Designing a Minibinder for an HxlR-Type Helix-Turn-Helix Protein

We begin with a helical minibinder of 81 residues, which lays its third helix across the target, an HTH hxlR-type domain-containing protein. All the structures and effects on binding here come from computer prediction, not from measurements at the bench.

The target: MQRKTFADAECPIARSLERVGEWWSILIMRDALQGLRRFDEFSRSLDIAPNMLTRRLNALVEAGLLERQPYSQRPLRYQYVPTAKGEDFRVVLMAFVAWGNRHYAEEGQSVQLVERTSGRPVRSFMAALADGRTVPLEQCTVQAGPAASEEMRQRLAAMPERSELPAR

The starting binder: SEEEEILDEIEEMVRAARRGEPLDREEIEELLNRVGDDDVDLHLLLDYLLDSVEEGNEEDLREVLDDVEEEVRRIRRRARQ

Modelled complex:
């Protein structure tokens, strides 16, 4: 019900925050993607009040990131399994790990992103471009996409960082 | 109504537990089935109550009993609106 600018309504970051913008929501997704399924497992992993955990799990189900599945009929009990959309959230979590380790790990890295097969630590993220080239992510930026409204195009063009991109 | 009867039973269970009566695992299991999908938040709290009973964690039990009671009050307030 609350006011949003027209540009914020179409911003993919703002839309993502509507689904995972609560602190606990991202930590719940971290745990679910690491294999936790049941309410008691999330509760033990997180220092969160039970009534808050119920609300966050249900919000993630409504957002389509988790699916409620029965695992027992007597008694009726449910577990929470990531959906395909929820599995796609891994890349956001990987970015959190990398950024958090870079800036907020004064004691060293307690959690590392590694290649699954070798165990080698990931050093940096690269973007794969449509023409097959690979570039560092810090060389990438955002611009208006094909579906951008005129308001979004004007907003993005006005950002100070954007003055250096070629026209068209 | 069936919903009101379930809520009354849950409140009595909470009161009995606060008086020191042991929680009955089978009673909680029956409540889980009766609540089902009708009140998802309440079902989750009862599920956690069952786990807390099975593990014997007294601090968790106390916290979840408070949360169950609060959720029952919340459901009754919604019904009045």
């Amino acid at each position: 019900m609350q006011r949003k600018t027209f540009a914020d309504a179409e911003c993919p970051i703002a839309r993502s925050l509507e689904r995972v913008g609560e602190w606990w929501s991202i930590l719940i997704m971290r745990d679910a993607l690491q294999g936790l399924r049941r309410f008691d497992e999330f509760s033990r992993s997180l220092d969160i009040a039970p009534n808050m955990l119920t609300r966050r799990l249900n919000a993630l189900v409504e957002a389509g990131l988790l699916e409620r599945q029965p695992y027992s009929q007597r008694p009726l009990r449910y577990q929470y399994v990531p959906t395909a959309k929820g599995e796609d959230f891994r890349v956001v979590l990987m970015a959190f790990v990398a950024w958090g380790n870079r800036h907020y790990a004064e004691e060293g890295q307690s959690v590392q992103l590694v290649e699954r097969t070798s165990g080698r630590p990931v050093r940096s993220f690269m973007a794969a471009l449509a023409d097959g080239r690979t570039v560092p992510l810090e060389q990438c930026t955002v611009q208006a996409g094909p579906a951008a409204s005129e308001e979004m195009r004007q907003r993005l063009a006005a950002m100070p960082e954007r003055s250096e991109l070629p026209a068209r | 109504s069936e919903e009101e009867e379930i809520l009354d039973e849950i409140e009595e269970m909470v009161r009995a537990a606060r008086r020191g009566e042991p929680l009955d695992r089978e009673e909680i299991e029956e409540l889980l089935n009766r609540v089902g999908d009708d009140d998802v938040d309440l079902h989750l709290l009862l599920d956690y109550l069952l786990d807390s009973v099975e593990e014997g964690n007294e601090e968790d039990l106390r916290e979840v009993l408070d949360d169950v009671e609060e959720e029952v009050r919340r459901i009754r307030r919604r019904a009045r609106q």

In the middle of the interface, the binder's Leu44 and Tyr48 rest against the target's Phe39. On one side, binder helix 2 meets a target loop carrying Pro75 and Leu76. On the other, helix 4 reaches the target's Pro50 and Asn51. Each round makes a change to the best design so far, which we will call the parent.

Round 1. The predicted effect of changing glutamate 63 to valine, judged against the parent, is about neutral. Glutamate in this spot on binder helix 4 leans on the target's Pro50, and valine does the same. The contact seems to need only a little hydrocarbon, which either side chain can supply. We keep the parent.

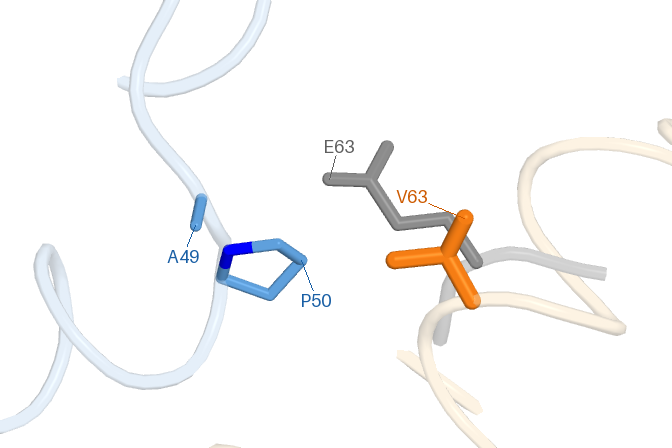
Glutamate 63 to valine, with the old side chain in gray, the new one in orange, and the target's Ala49 and Pro50 in blue. Throughout, dashed lines are the polar contacts of just the one model drawn; the text counts only contacts that most of the models share.

Round 2. Changing leucine 32 to proline yields a binder expected to grip the target far less firmly. The leucine, in helix 2, sits against the target's Pro75. With proline there, the binder cannot be placed reliably, so we have no new contacts to inspect. Proline lacks the backbone amide hydrogen that helices rely on, and it probably distorts this one. Leucine stays.

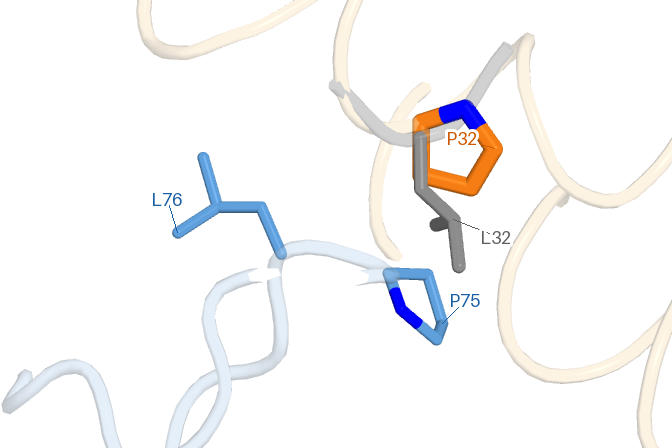
Leucine 32 to proline, beside the target's Pro75 and Leu76.

Round 3. The binder is modified by changing aspartate 51 to serine, and its computed affinity rises. This helix 3 aspartate forms a salt bridge with the target's Arg77, but also presses against the target's Asp40, another negative charge. Serine still touches Asp40 and hydrogen bonds to Arg77, while the binder's Glu54 picks up a salt bridge to that arginine. The likely benefit is shedding a repulsion while keeping Arg77 engaged. This design becomes the parent.

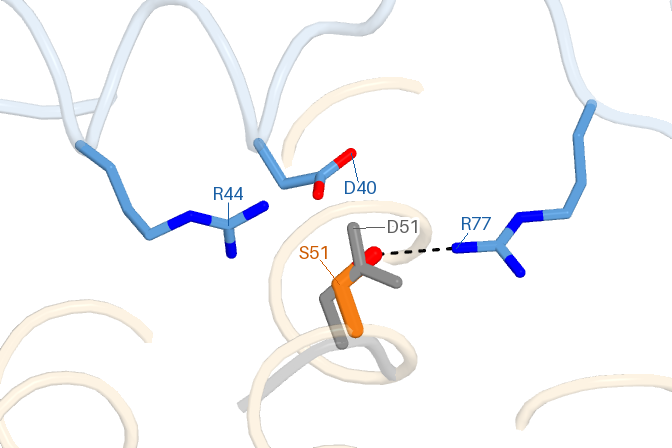
Aspartate 51 to serine, with the target's Asp40, Arg44 and Arg77.

Round 4. With aspartate 47 changed to glutamate, predicted binding weakens. From helix 3, the aspartate holds the target's Arg77 through packing, a salt bridge and a backbone hydrogen bond. Glutamate retains only the packing and bonds instead to the backbone of the target's Tyr78. The binder's Ser51 also lets go of Asp40 and Arg77. The charge is the same, so the extra methylene apparently carries it out of position. We keep aspartate.

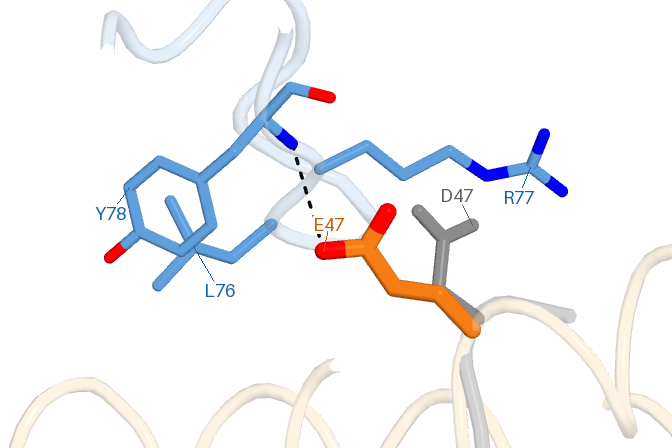
Aspartate 47 to glutamate, alongside the target's Leu76, Arg77 and Tyr78.

Round 5. The effect of changing aspartate 47 to leucine is a large reduction in modelled binding. No trustworthy arrangement of the complex emerges. Leucine branches much as aspartate does, but its side chain offers the target's Arg77 neither charge nor a hydrogen bond, which suggests that the polar pairing is an anchor. The parent stands.

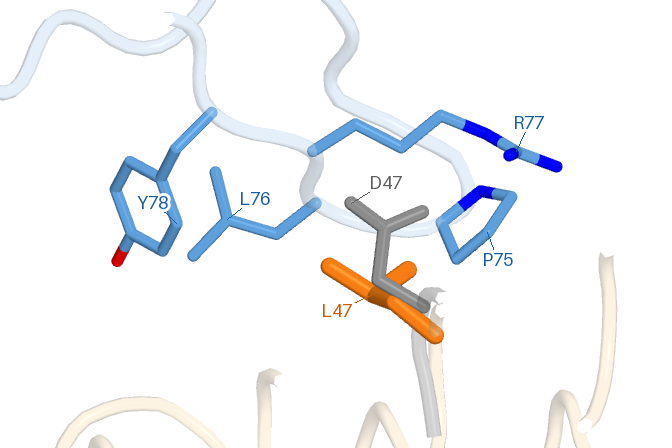
Aspartate 47 to leucine, with the target's Pro75 through Tyr78.

Round 6. Changing leucine 44 to tyrosine gives a binder predicted to hold the target less firmly than the parent does. Leucine, on helix 3, nestles among the target's Phe39, Thr54 and Tyr80. Tyrosine keeps those neighbors, reaches the target's Leu57, Asn58 and Arg68, and hydrogen bonds to Asn58 and Tyr80. Those added contacts don't explain a loss, though the ring may be too bulky to sit comfortably. The change is dropped.

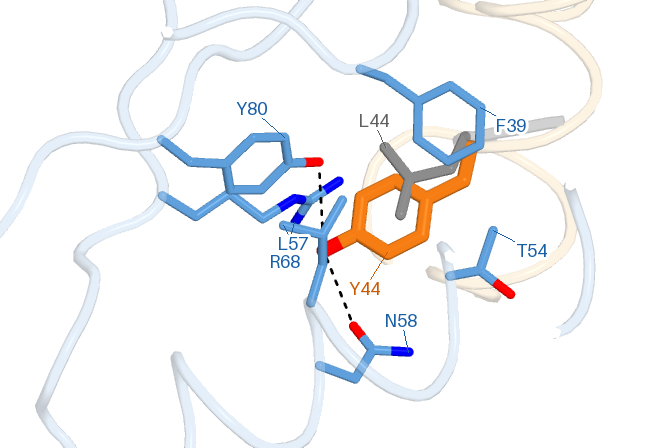
Leucine 44 to tyrosine, among the target's Phe39, Thr54, Leu57, Asn58, Arg68 and Tyr80.

Round 7. Here the change is histidine 43 to valine, and the binder's expected affinity falls. This helix 3 histidine lies against the target's Tyr78 and hydrogen bonds to the backbone of its Leu76. Valine manages only the Tyr78 contact. Elsewhere, binder Asp37 loses its salt bridge to target Arg68, while binder Glu70 gains a hydrogen bond to target Asn51. A short, nonpolar branch probably cannot reproduce the fit of a flat, polar ring. Histidine remains.

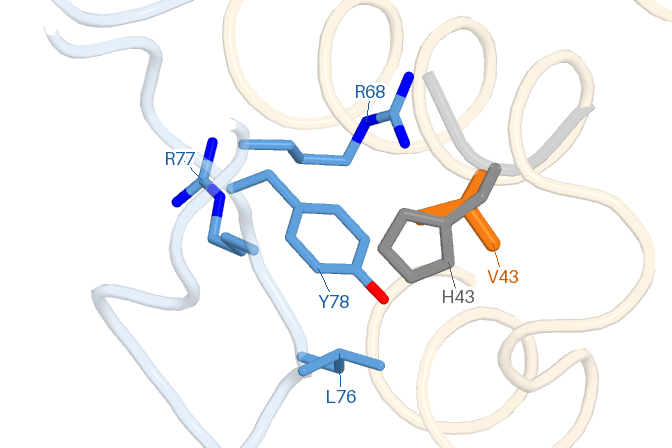
Histidine 43 to valine, near the target's Arg68, Leu76, Arg77 and Tyr78.

Round 8. With glycine 36 changed to phenylalanine, computed binding holds roughly steady. The glycine, in the loop before helix 3, only grazes the target's Leu76, and the new ring finds no lasting partner. Next door, the binder's Asp37 loses its links to the target's Arg68 and Tyr78, hinting that these are not essential. We stay with the parent.

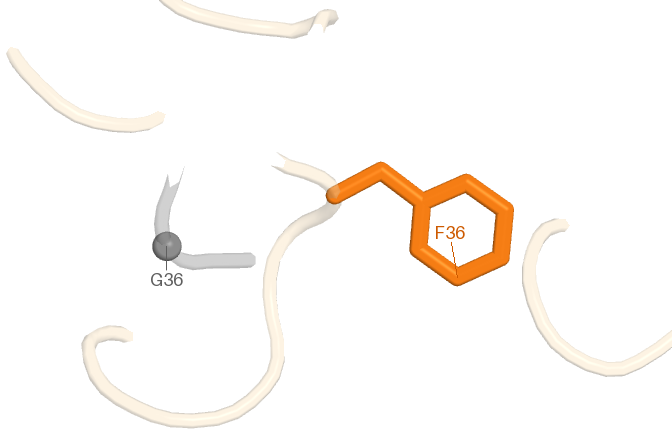
Glycine 36 to phenylalanine, with the old binder superimposed on the new pose.

Round 9. The predicted effect of changing leucine 44 to glutamate is an improvement in binding. Glutamate preserves leucine's packing against the target's Phe39, Thr54 and Tyr80, and adds a salt bridge to its Arg68 and a hydrogen bond to Tyr80. Binder Glu71 also pairs with target Arg55. This site seems to suit a slender side chain whose carbon stem covers the nonpolar surface while its acidic tip reaches polar partners. Glu44 joins Ser51 in the new parent.

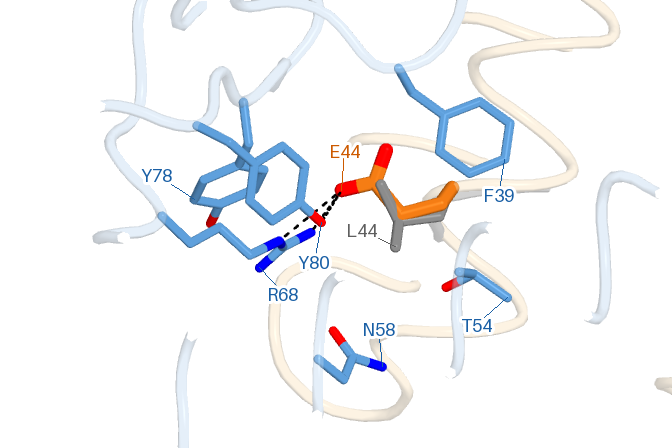
Leucine 44 to glutamate, among the target's Phe39, Thr54, Asn58, Arg68, Tyr78 and Tyr80.

Round 10. Changing tyrosine 48 to glutamate yields a binder whose modelled grip is far weaker. The tyrosine spreads from helix 3 across the target's Phe39, Asp40, Ser43 and Pro50, and hydrogen bonds to Ser43. The variant has no dependable position on the target. Plausibly it pays twice, giving up a broad aromatic surface and bringing negative charge near Asp40. We keep tyrosine.

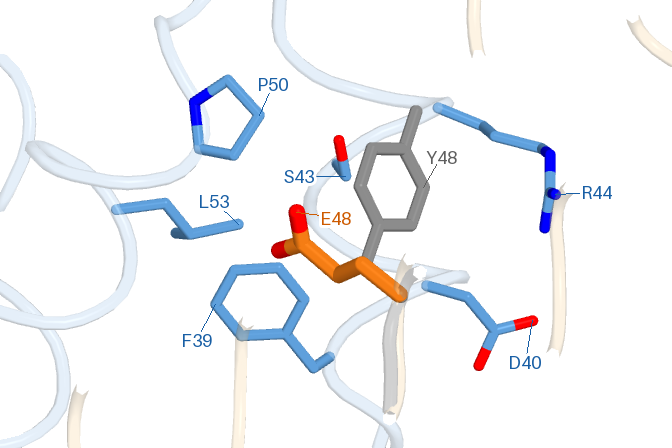
Tyrosine 48 to glutamate, overlaid on the parent's pose, with the target's Phe39, Asp40, Ser43 and Pro50.

Round 11. The binder is altered by changing aspartate 67 to tyrosine, and its predicted affinity drops. Either residue on helix 4 touches the target's Pro50 and Asn51, so the ring gains no new partner. Meanwhile, binder Asp37 loses its hydrogen bond to target Tyr78, and binder Asp41 comes away from target Thr54. The added bulk may nudge the binder out of its seat. The parent carries on.

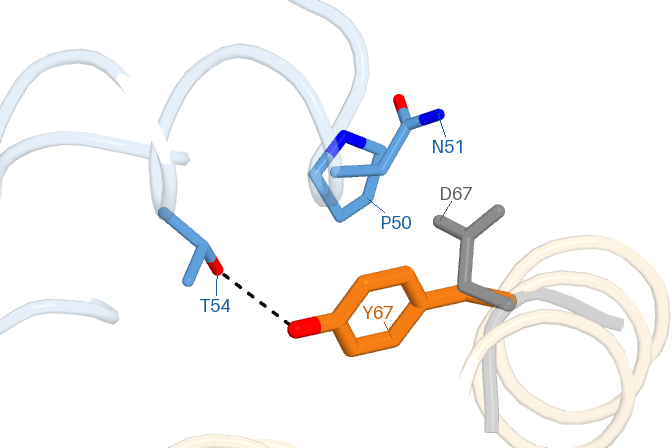
Aspartate 67 to tyrosine, beside the target's Pro50, Asn51 and Thr54.

Round 12. With valine 40 changed to asparagine, binding is expected to weaken. Valine, early in helix 3, fits against the target's Asn58 and Arg68. Asparagine stays on Arg68 and even hydrogen bonds to it, but leaves Asn58. That bond perhaps fails to repay the lost nonpolar packing and the cost of stripping water from an amide. Valine is retained.

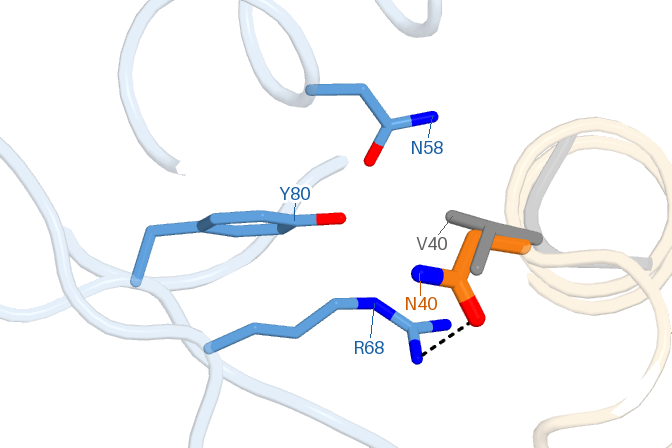
Valine 40 to asparagine, with the target's Asn58, Arg68 and Tyr80.

Round 13. The effect of changing asparagine 33 to lysine, judged against the parent, is a reduction in computed binding. From helix 2, asparagine rests on the target's Pro75 and hydrogen bonds to the backbone of its Leu76. Lysine merely brushes Leu76, although the binder's Leu50 now reaches Pro75. A compact amide appears to match this loop's backbone better than a long, flexible, charged chain. We keep asparagine.

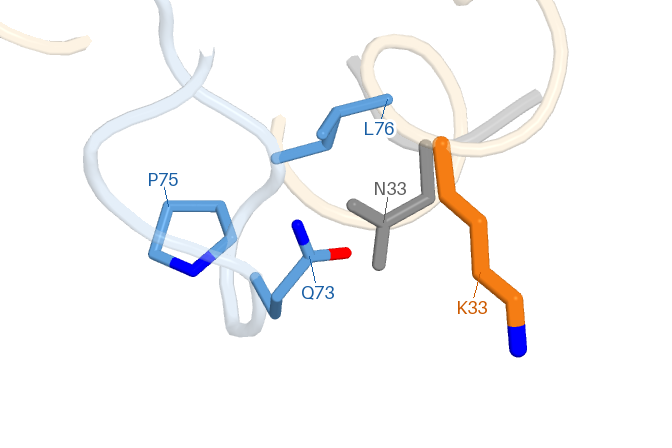
Asparagine 33 to lysine, next to the target's Gln73, Pro75 and Leu76.

Round 14. Changing aspartate 41 to phenylalanine produces a binder predicted to grip far more firmly. The aspartate, on helix 3, hydrogen bonds to the target's Thr54 and Asn58. Phenylalanine gives up those bonds and lies across the target's Pro50, Asn51 and Thr54. Its neighbors adjust: binder Leu45 and Tyr48 leave Pro50, Tyr48 trades its hydrogen bond with target Ser43 for contact with target Arg44, and binder Asp47 ends up near the like charge of target Asp40. Covering the proline and threonine with an aromatic ring presumably outweighs the costs. This is our new parent.

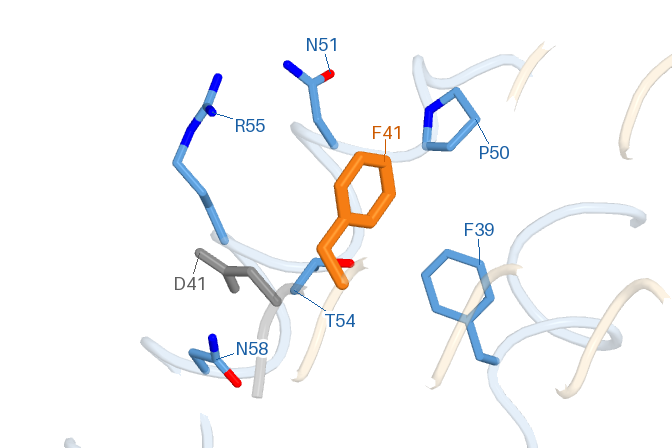
Aspartate 41 to phenylalanine, with the target's Pro50, Asn51, Thr54 and Asn58.

Round 15. Now the change is histidine 43 to glutamine, and modelled affinity falls sharply. Glutamine keeps histidine's contacts with the target's Leu76 backbone and Tyr78, and adds a hydrogen bond to its Arg68. However, binder Asn33 releases Leu76, and binder Asp37 releases Arg68 and Tyr78. Across the interface, binder Tyr48 regains its bond to target Ser43, and binder Asp67 and Glu71 meet target Pro50. The binder may be shifting as a whole, though these contacts don't account for so large a loss. Histidine stays.

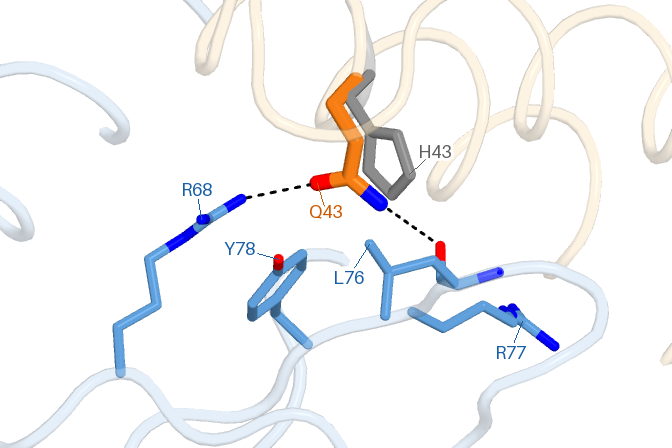
Histidine 43 to glutamine, with the target's Arg68, Leu76, Arg77 and Tyr78.

Round 16. With histidine 43 changed to phenylalanine, predicted binding weakens. The new ring lies along the target's Leu76, Arg77 and Tyr78, but cannot make histidine's hydrogen bond to the Leu76 backbone. Binder Asp47 gains a backbone hydrogen bond with Arg77, while binder Leu32 slips off target Pro75. Together with valine and glutamine, this suggests that the site favors ring shape and hydrogen bonding in the same side chain. The parent is unchanged.

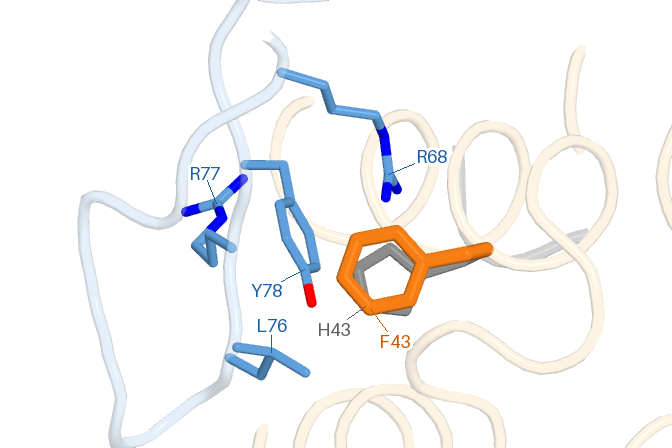
Histidine 43 to phenylalanine, beside the target's Arg68, Leu76, Arg77 and Tyr78.

Round 17. The computed effect of changing aspartate 60 to leucine is a reduction in binding. The aspartate, on helix 4, forms a salt bridge with the target's Arg44, which leucine hardly reaches. Binder Asp47 gains a backbone hydrogen bond with target Arg77, but that apparently does not make up for the missing charge pair. We keep aspartate.

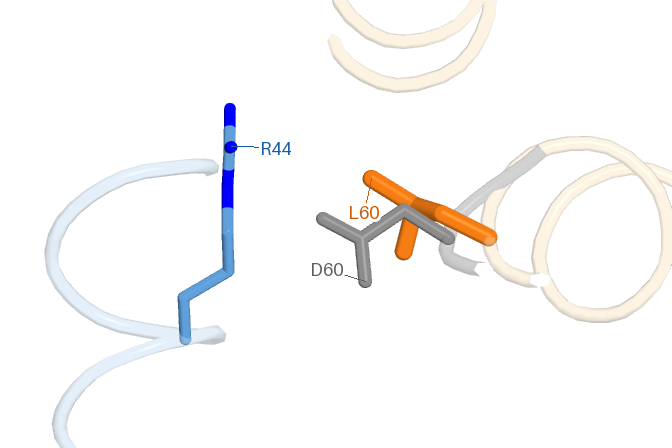
Aspartate 60 to leucine, near the target's Arg44.

The best design overall is the one from round 14. It combines aspartate 51 to serine, leucine 44 to glutamate and aspartate 41 to phenylalanine, and is predicted to bind far better than the starting design.

Its sequence: SEEEEILDEIEEMVRAARRGEPLDREEIEELLNRVGDDDVFLHELLDYLLSSVEEGNEEDLREVLDDVEEEVRRIRRRARQ

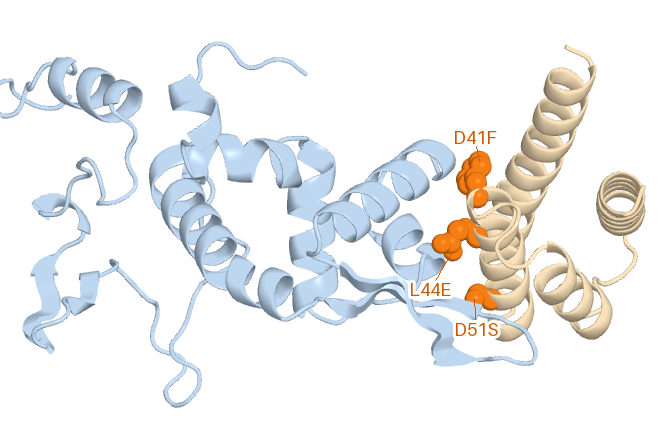
The whole final complex, with the target in pale blue, the binder in pale orange, and side chains that differ from the start as orange spheres.

So what does this target want? The predictions favor an interface carried by binder helix 3. They favor an aromatic ring at position 41, over the target's Pro50 and Thr54, and tyrosine at 48, against its Phe39. Between them, glutamate at 44 reaches the target's Arg68 and Tyr80, with a small nonpolar valine nearby at 40. Histidine at 43 suits the target's Leu76 backbone and Tyr78. The target's Arg77 is best met by a short acid at 47 and, with its Asp40 so close, a small, neutral hydrogen bonding residue at 51. On the flanks, binder Leu32 and Asn33 hold the target's loop, and binder Asp60 pairs with target Arg44.

The predictions argue against proline within helix 2, a bulky tyrosine at binder position 44 or 67, acids at 48 or 51, and nonpolar replacements for the aspartates at 47 and 60. They also caution against chasing extra hydrogen bonds at the expense of a side chain that already fits.